Nanobody substitutions against the PolC exonuclease domain

How can a binder cover greasy side chains when charged ones lie right beside them? Burying hydrocarbon is usually favorable, whereas taking water away from a carboxylate has a cost. This site on the exonuclease domain of Staphylococcus aureus PolC-type DNA polymerase III presents both kinds of surface.

Target sequence: YVVFDVETTGLSNQYDKIIELAAVKVHNGEIIDKFERFSNPHERLSETIINLTHITDDMLVDAPEIEEVLTEFKEWVGDAIFVAHNASFDMGFIDTGYERLGFGPSTNGVIDTLELSRTINTEYGKHGLNFLAKKYGVELTQHHRAIYDTEATAYIF

Starting nanobody sequence: EVQLLESGGGLVQPGGSLRLSCAASGFGFPVRLESWVRQAPGKGPEWVSGILDKDGSTYYADSVKGRFTISRDNSKNTLYLQMNSLRAEDTAVYYCAKRVLSIFLGIGIYRGQGTLVTVSS

Structure prediction before any mutation:
Amino acid sequence: YVVFDVETTGLSNQYDKIIELAAVKVHNGEIIDKFERFSNPHERLSETIINLTHITDDMLVDAPEIEEVLTEFKEWVGDAIFVAHNASFDMGFIDTGYERLGFGPSTNGVIDTLELSRTINTEYGKHGLNFLAKKYGVELTQHHRAIYDTEATAYIF
Amino acid sequence: EVQLLESGGGLVQPGGSLRLSCAASGFGFPVRLESWVRQAPGKGPEWVSGILDKDGSTYYADSVKGRFTISRDNSKNTLYLQMNSLRAEDTAVYYCAKRVLSIFLGIGIYRGQGTLVTVSS
Repeated sequence: YVVFDVETTGLSNQYDKIIELAAVKVHNGEIIDKFERFSNPHERLSETIINLTHITDDMLVDAPEIEEVLTEFKEWVGDAIFVAHNASFDMGFIDTGYERLGFGPSTNGVIDTLELSRTINTEYGKHGLNFLAKKYGVELTQHHRAIYDTEATAYIF
Repeated sequence: EVQLLESGGGLVQPGGSLRLSCAASGFGFPVRLESWVRQAPGKGPEWVSGILDKDGSTYYADSVKGRFTISRDNSKNTLYLQMNSLRAEDTAVYYCAKRVLSIFLGIGIYRGQGTLVTVSS
């Protein structure tokens, strides 16, 4: 499995840019590799984005171009299954980037943890996920607790 | 349980120095970026400084460059902010923050309750 997320300059995969691609490769509940790249968007970040992400223009000025980042990411991922929160958002940016590079859309399997959380019963509730995260110390077990955005509790239940 | 505890705040005269500490515990997530942010009374949050876990690169807001130094001690899982040449406008509650990858929320930020720094003559 590859658990990933993107940070962007906005919500539109057509007009906004990826500024960070972060991923971990998980095997048997253990993190076995990491992929962490900033990407230079060639535009200034708004103060709102800086305060939300803690990523600044200085961190991005020497960062690679998104084309290089996505090329490396595709090779690093291989045929692994993608895992992301609200995966249509993140996959939208990935597939748009792949299309621009001539790779075509990804063919990897996708697990959306937002959709998964909608089917998980109350045993994965806020308190249970905290306990599991502390007990196992692994990314996958911690994610069950973390339906965390401002509406996450409603999505869990 | 994930916790961040800031300490080292207090009252100091202009031109003085303080060293803030942030003790972290319970993190089983990949930590990507550690930061200090501050919030002056009646104002919004202001990013102050950051350090990348990957290569230890440090970054500073223009308002603090040359006066503040971020560092960390991996053996103690502790983040530091050395604040020198303090000014009245540095008066704020200072928070440490950790930016992590979470399977259910994507990239998230945890922060502590903060430590008050008051710079006054």

Every structure and binding outcome here is computed, not measured. Numbering runs sequentially along each chain, with no antibody scheme. Substitutions are always in the binder, and each candidate is made from and compared with the baseline, the best design so far.

Does G28T/L52R/S102G, spanning all three CDR loops, undermine what the starting design does well? No, it is predicted to build on it slightly, and becomes the baseline. In CDR2, Arg52 keeps leucine's contact with target Phe38 and takes over from binder Arg32 a salt bridge to target Glu36. Thr28 reaches target Lys135 and Tyr136, while position 102 stays marginal. Arginine plausibly suits an aromatic ring beside an acid, but its contribution is not isolated.

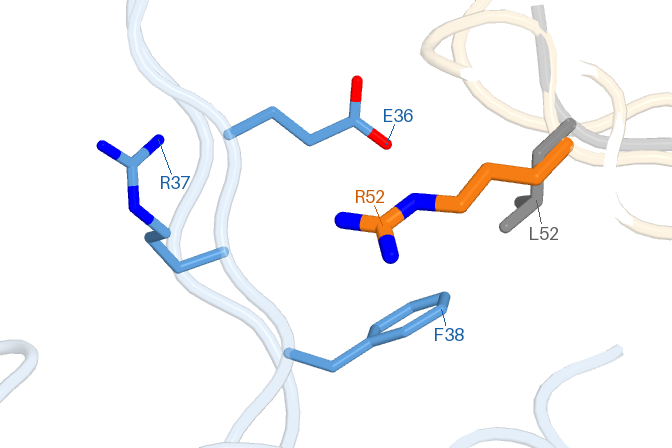
L52R beside target Glu36 and Phe38, with the old side chain gray, the new one orange and target residues blue. The close-ups each come from a single predicted structure, whose polar contacts are dashed; a bond that most other predictions lack is treated as absent in the text.

Does the I103L candidate still hold onto the target as well? Yes, about as well in the prediction, and the baseline stays. Both isomers at this CDR3 position touch target Val3. Leucine adds contacts with target His85 and Tyr136, but binder Pro30 leaves target Ile31 and Lys34, perhaps cancelling the gain.

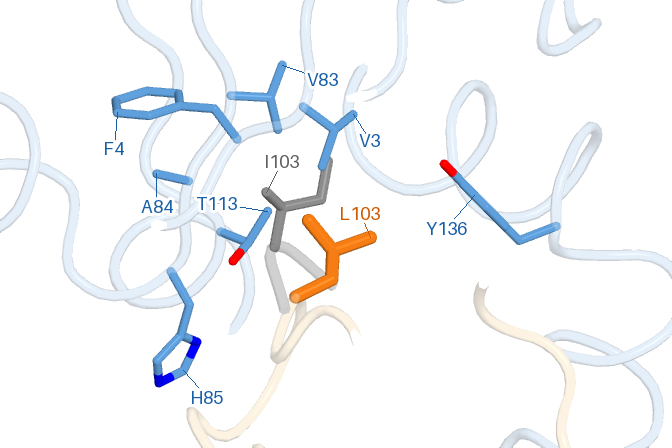
I103L among target Val3, His85, Thr113 and Tyr136.

Would L33Y/R52M/I109N bind more weakly than the baseline, or more strongly? Far more weakly, the prediction says, and no reliable pose emerges. In the baseline, CDR1 Leu33 and CDR3 Ile109 both lean on target His54. Tyrosine may crowd that patch, asparagine offers it less hydrocarbon, and methionine cannot form a salt bridge with target Glu36.

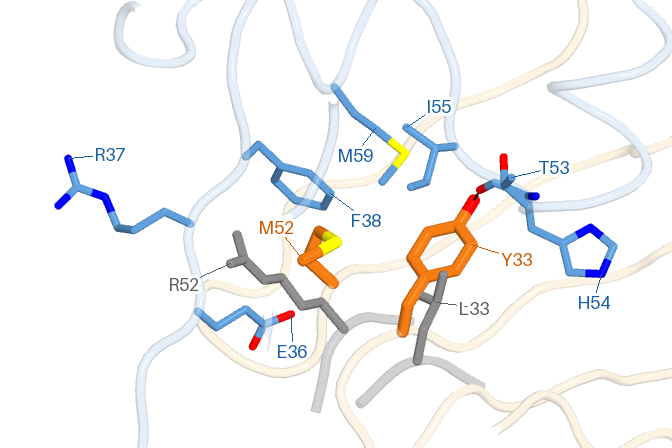
L33Y/R52M near target Glu36, Phe38, His54 and Met59.

In which direction does R99K/I103L, within CDR3, shift affinity? Slightly upward, as computed, and both substitutions carry forward. Lys99 keeps arginine's links to target Glu7 and Thr53 but loses Glu20, while binder Arg32 gains a salt bridge to target Glu7. Leu103 touches target Val3. Since I103L alone is neutral, lysine probably supplies the benefit, perhaps by letting the charges rearrange.

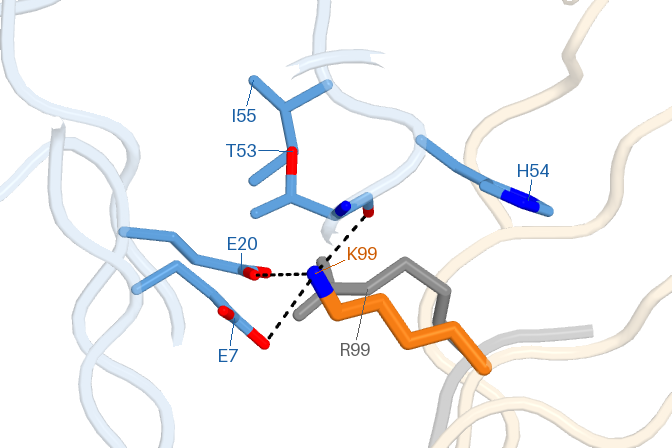
R99K near target Glu7, Glu20 and Thr53.

Which better describes the F104W candidate, a stronger binder or a weaker one? Neither; predicted binding is about equal, so Phe104 stays. This CDR3 phenylalanine has no steady partner, whereas tryptophan, in a shifted pose, meets target Leu116, Leu129, Phe157 and their neighbors. The contacts do not explain why so much packing brings no gain.

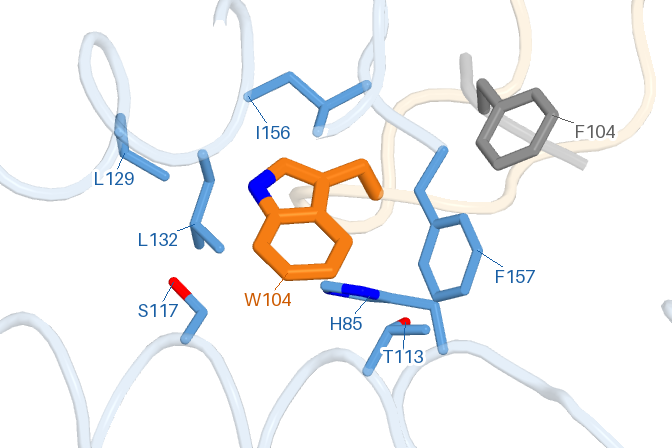
F104W near target Leu129, Leu132 and Phe157, with the old binder laid onto the new pose.

Does K54R/L103H/F104Q undermine what the baseline does well? Yes, severely in the prediction, which cannot place the binder with confidence. CDR2 position 54 stays positive beside target Arg37, while CDR3 exchanges two hydrophobic side chains, including the partner of target Val3, for polar ones. That combined loss may be the cause.

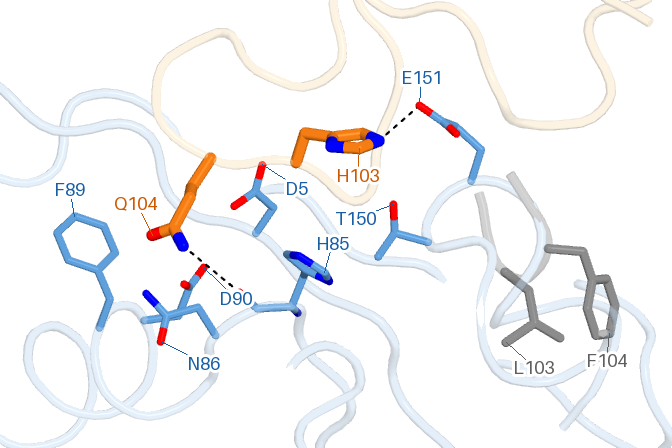
L103H/F104Q near target Asp5, His85 and Phe89, with the old binder laid onto the new pose.

Does F29W/R52N still hold onto the target as well? No, it is expected to hold less well, and its pose is uncertain. CDR1 Phe29 only grazes target Thr153, so the clearer loss is the charge that pairs binder Arg52 with target Glu36, though tryptophan's bulk may also matter.

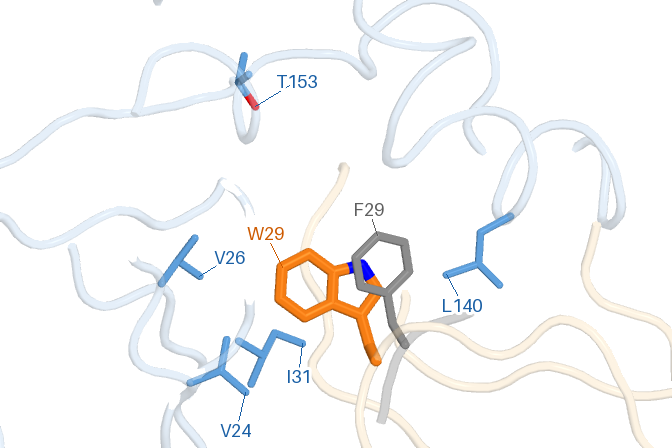
F29W near target Val24, Ile31 and Thr153.

Would L103Q bind more weakly than the baseline, or more strongly? Slightly more strongly, by prediction, and it becomes the baseline. The side chain moves from target Val3 to Asp5, a reasonable neighbor for an amide. Binder Leu101 also gains target Lys34 and Glu36, so the benefit may come from the shifted pose.

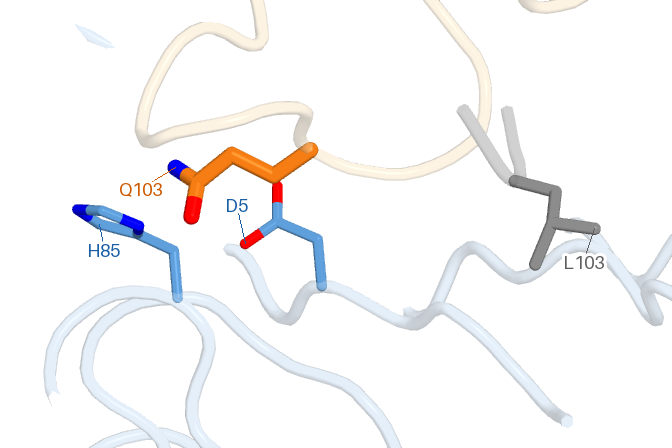
L103Q near target Asp5 and His85, with the old binder laid onto the new pose.

In which direction does T28G/R52L/Q103I, restoring three starting residues, shift affinity? Downward; predicted affinity drops. Ile103 still meets target Asp5, and Gly28 makes a backbone hydrogen bond to target Tyr136. Leu52 retains target Phe38 but gives up the salt bridge to Glu36, again suggesting that this charge matters.

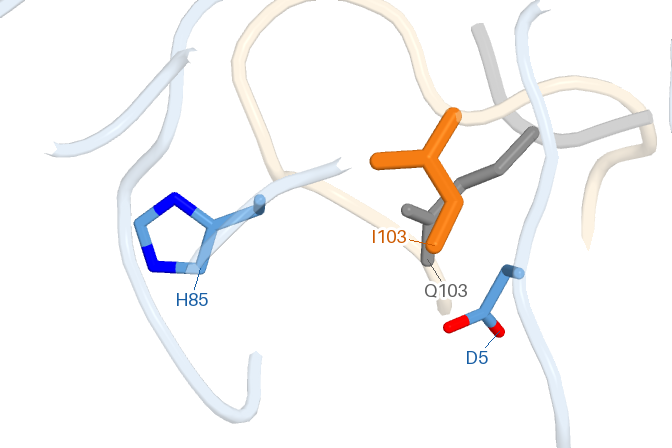
Q103I beside target Asp5 and His85.

Is T28K/Y110W better described as a stronger binder or a weaker one? A weaker one, as modelled. Both positions previously make little contact; now CDR1 Lys28 reaches target Tyr155, and CDR3 Trp110 meets target Glu139 and His143. However, binder Arg32 and Lys99 lose packing against target Glu20 and Glu7 respectively, which may outweigh the additions.

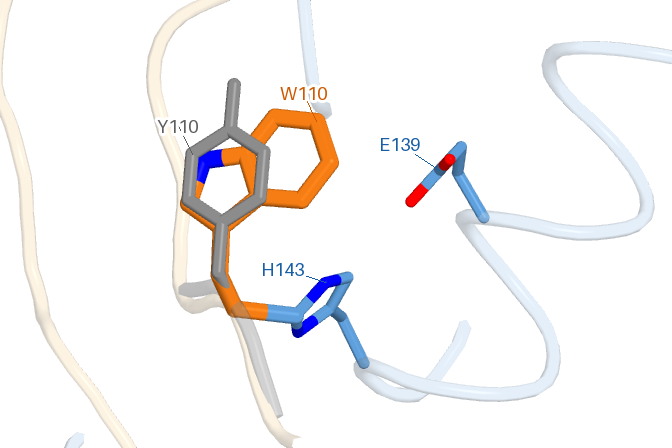
Y110W near target Glu139 and His143, with the old binder laid onto the new pose.

Does Y59V/I109Y undermine the baseline's grip? Yes, predicted binding falls sharply, with no dependable pose. In the baseline, CDR2 Tyr59 lies against target Asp58 and Met59, and Ile109 against target Thr53 and His54. Valine may be too short for the first patch, or tyrosine too large for the second.

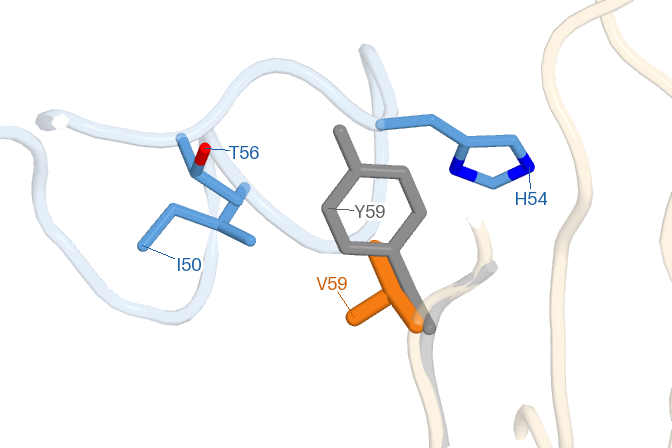
Y59V near target Ile50, His54 and Thr56, with the old binder laid onto the new pose.

Does Y59T/A97N hold onto the target as well as the baseline? No, it is predicted to hold far less well, and its placement is unresolved. Threonine removes the ring that covers target Met59, while asparagine adds polar bulk at the base of CDR3, where Ala97 just brushes target His54. Either could be responsible.

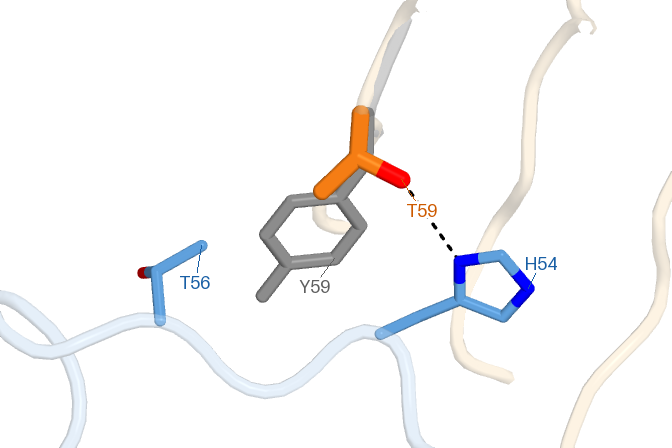
Y59T near target His54 and Thr56, with the old binder laid onto the new pose.

Would R32L/K54R/L105S bind more weakly or more strongly? More strongly, according to the prediction, and all three carry forward. In CDR1, Leu32 keeps target Ala22 but abandons arginine's salt bridges to Asp5, Glu7 and Glu20. Arg54 trades a hydrogen bond to the backbone of target Glu36 for packing against Arg37, despite their like charges, and CDR3 Ser105 makes little contact. Binder Val31 and Asp53 newly engage target Lys34. Perhaps burying Arg32 costs more than its salt bridges repay, but no substitution can be credited alone.

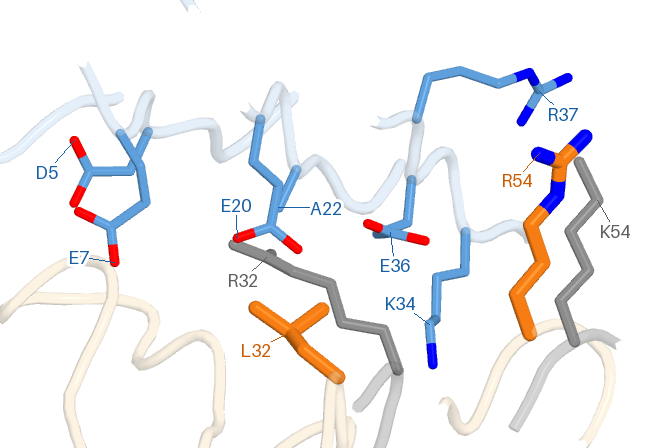
R32L/K54R near target Asp5, Glu7, Glu20, Ala22 and Arg37.

In which direction does F29R/R52Y/I107S move affinity? Steeply downward in the computation, leaving no trustworthy pose. Phe29 has no steady contact to lose, but Tyr52 removes the charge facing target Glu36. CDR3 Ile107 rests on target Asp5 and Glu7; serine could keep its backbone hydrogen bond to Asp5, but probably little of its packing.

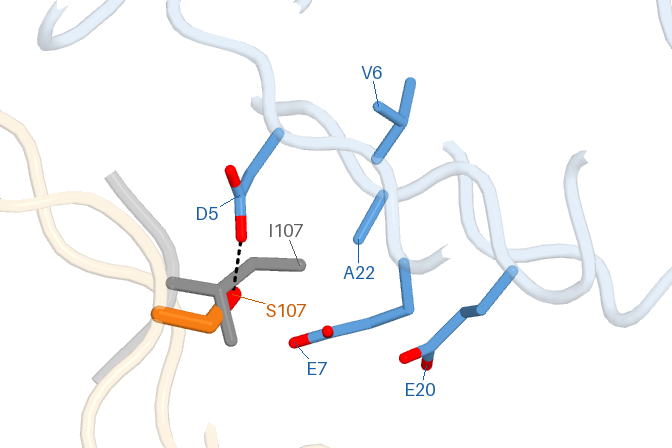
I107S near target Asp5, Glu7 and Glu20.

Which better describes Q103L/G108V, a stronger binder or a weaker one? A slightly stronger one, as predicted, and it becomes the baseline. Gln103 makes only glancing contacts by this stage, whereas leucine settles against target Val3, Ile31 and Tyr136. Also in CDR3, Val108 reaches target His143 and Ile147, where glycine has no steady contact. Since glutamine edges out leucine earlier, either valine supplies the gain or the preference at 103 depends on its surroundings.

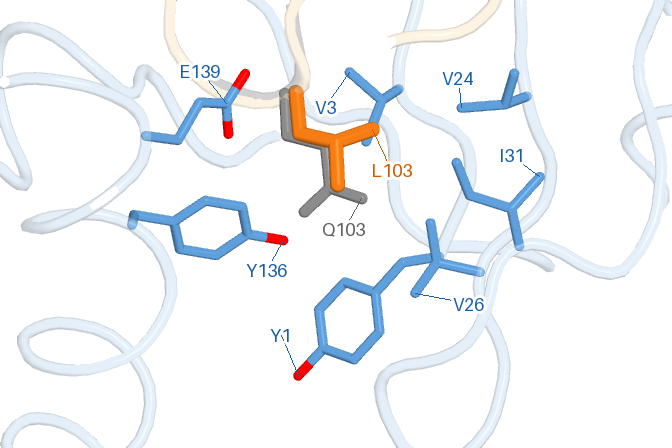
Q103L among target Val3, Ile31, Tyr136 and Glu139.

Does T28S/F29I/G102Y undermine what the baseline does well? Yes, modelled binding weakens. Ser28 meets target His143, position 29 leaves target Glu139 for His144 and Ile147, and CDR3 Tyr102 also reaches Ile147. Meanwhile binder Leu103 loses target Ile31 and binder Phe104 loses target Tyr136, suggesting that the new contacts disturb the loop's fit.

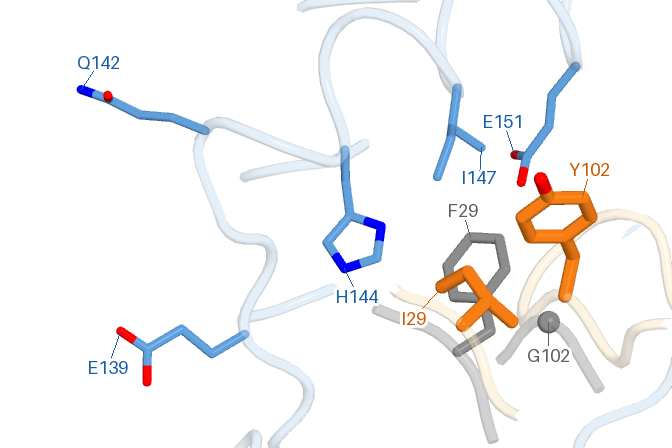
F29I/G102Y near target Glu139, His144 and Ile147.

Does S35N/R54E still hold onto the target as well? No, its predicted hold is far weaker. CDR1 Asn35 hydrogen-bonds to target His54 as serine does, and binder Glu54 gains a salt bridge to target Arg37 while approaching the like-charged Glu36. Binder Trp47 loses target Ile50. Repulsion or crowding may contribute, but the contacts hardly explain so large a drop.

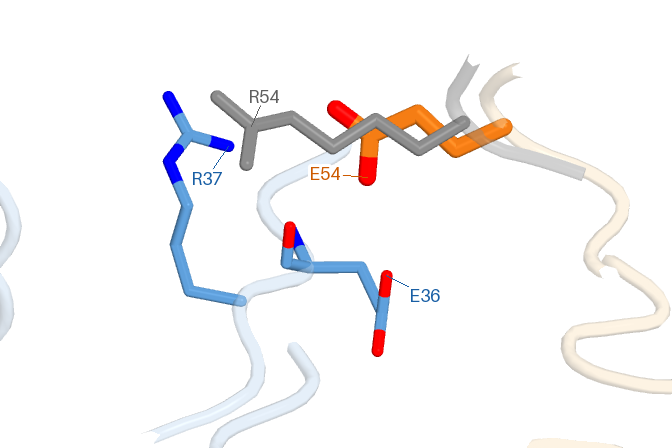
R54E beside target Glu36 and Arg37.

Would Y59R/L101I/S105G bind more weakly or more strongly? Much more weakly, by prediction, with no credible pose. Arginine replaces the ring on target Asp58 and Met59. In CDR3, isoleucine alters the branching that fits target Ala22, Ala23 and Val24, and glycine removes the serine that now hydrogen-bonds to target His143. Their effects cannot be separated.

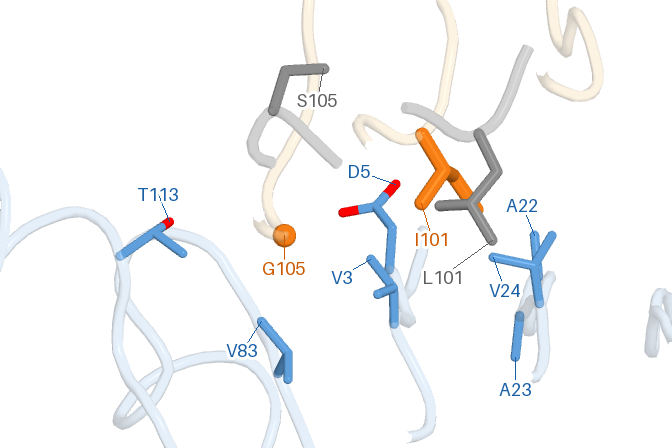
L101I/S105G near target Asp5, Ala22, Ala23 and Val24.

The best design overall is the baseline established by Q103L/G108V. It differs from the start by G28T/R32L/L52R/K54R/R99K/S102G/I103L/L105S/G108V and is predicted to bind far better, with a confidently modelled interface.

Final sequence: EVQLLESGGGLVQPGGSLRLSCAASGFTFPVLLESWVRQAPGKGPEWVSGIRDRDGSTYYADSVKGRFTISRDNSKNTLYLQMNSLRAEDTAVYYCAKKVLGLFSGIVIYRGQGTLVTVSS

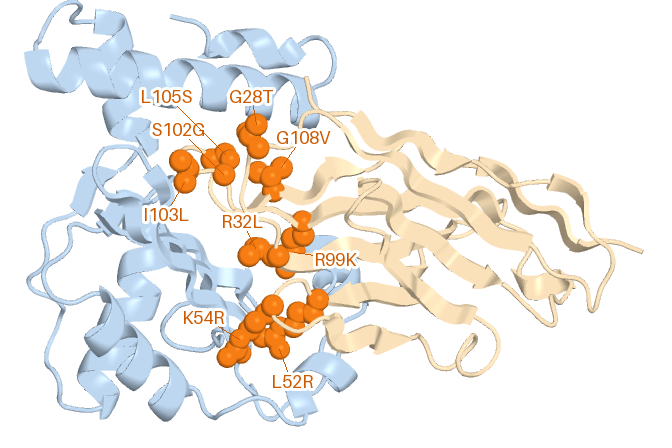
The final complex, with the target pale blue, the binder pale orange and side chains that differ from the start as orange spheres.

What does this target want from a binder? The predictions favor broad hydrophobic contact with a few well-placed charges. Binder Leu33, Ser35, framework Trp47, Tyr59 and Ile109 cover the target's His54 to Met59 stretch. Binder Pro30, Leu32, Leu101, Leu103 and Ile107 lay hydrocarbon against the target's strands, while Phe104 and Val108 reach its helices. The favored charges are Lys99 facing target Glu7 and Glu20, Arg52 facing target Glu36, and Asp53 facing target Lys34. Position 103 accepts isoleucine, leucine or glutamine depending on context, and 104 accepts phenylalanine or tryptophan.

The predictions discourage removing the charge at binder position 52 or the ring at 59, replacing Ile109 with something polar or bulky, and making 103 and 104 polar together, although each warning comes from combined substitutions. Nor do they reward contacts for their own sake: added aromatic packing can bring nothing, and a candidate that sheds salt bridges can still come out ahead.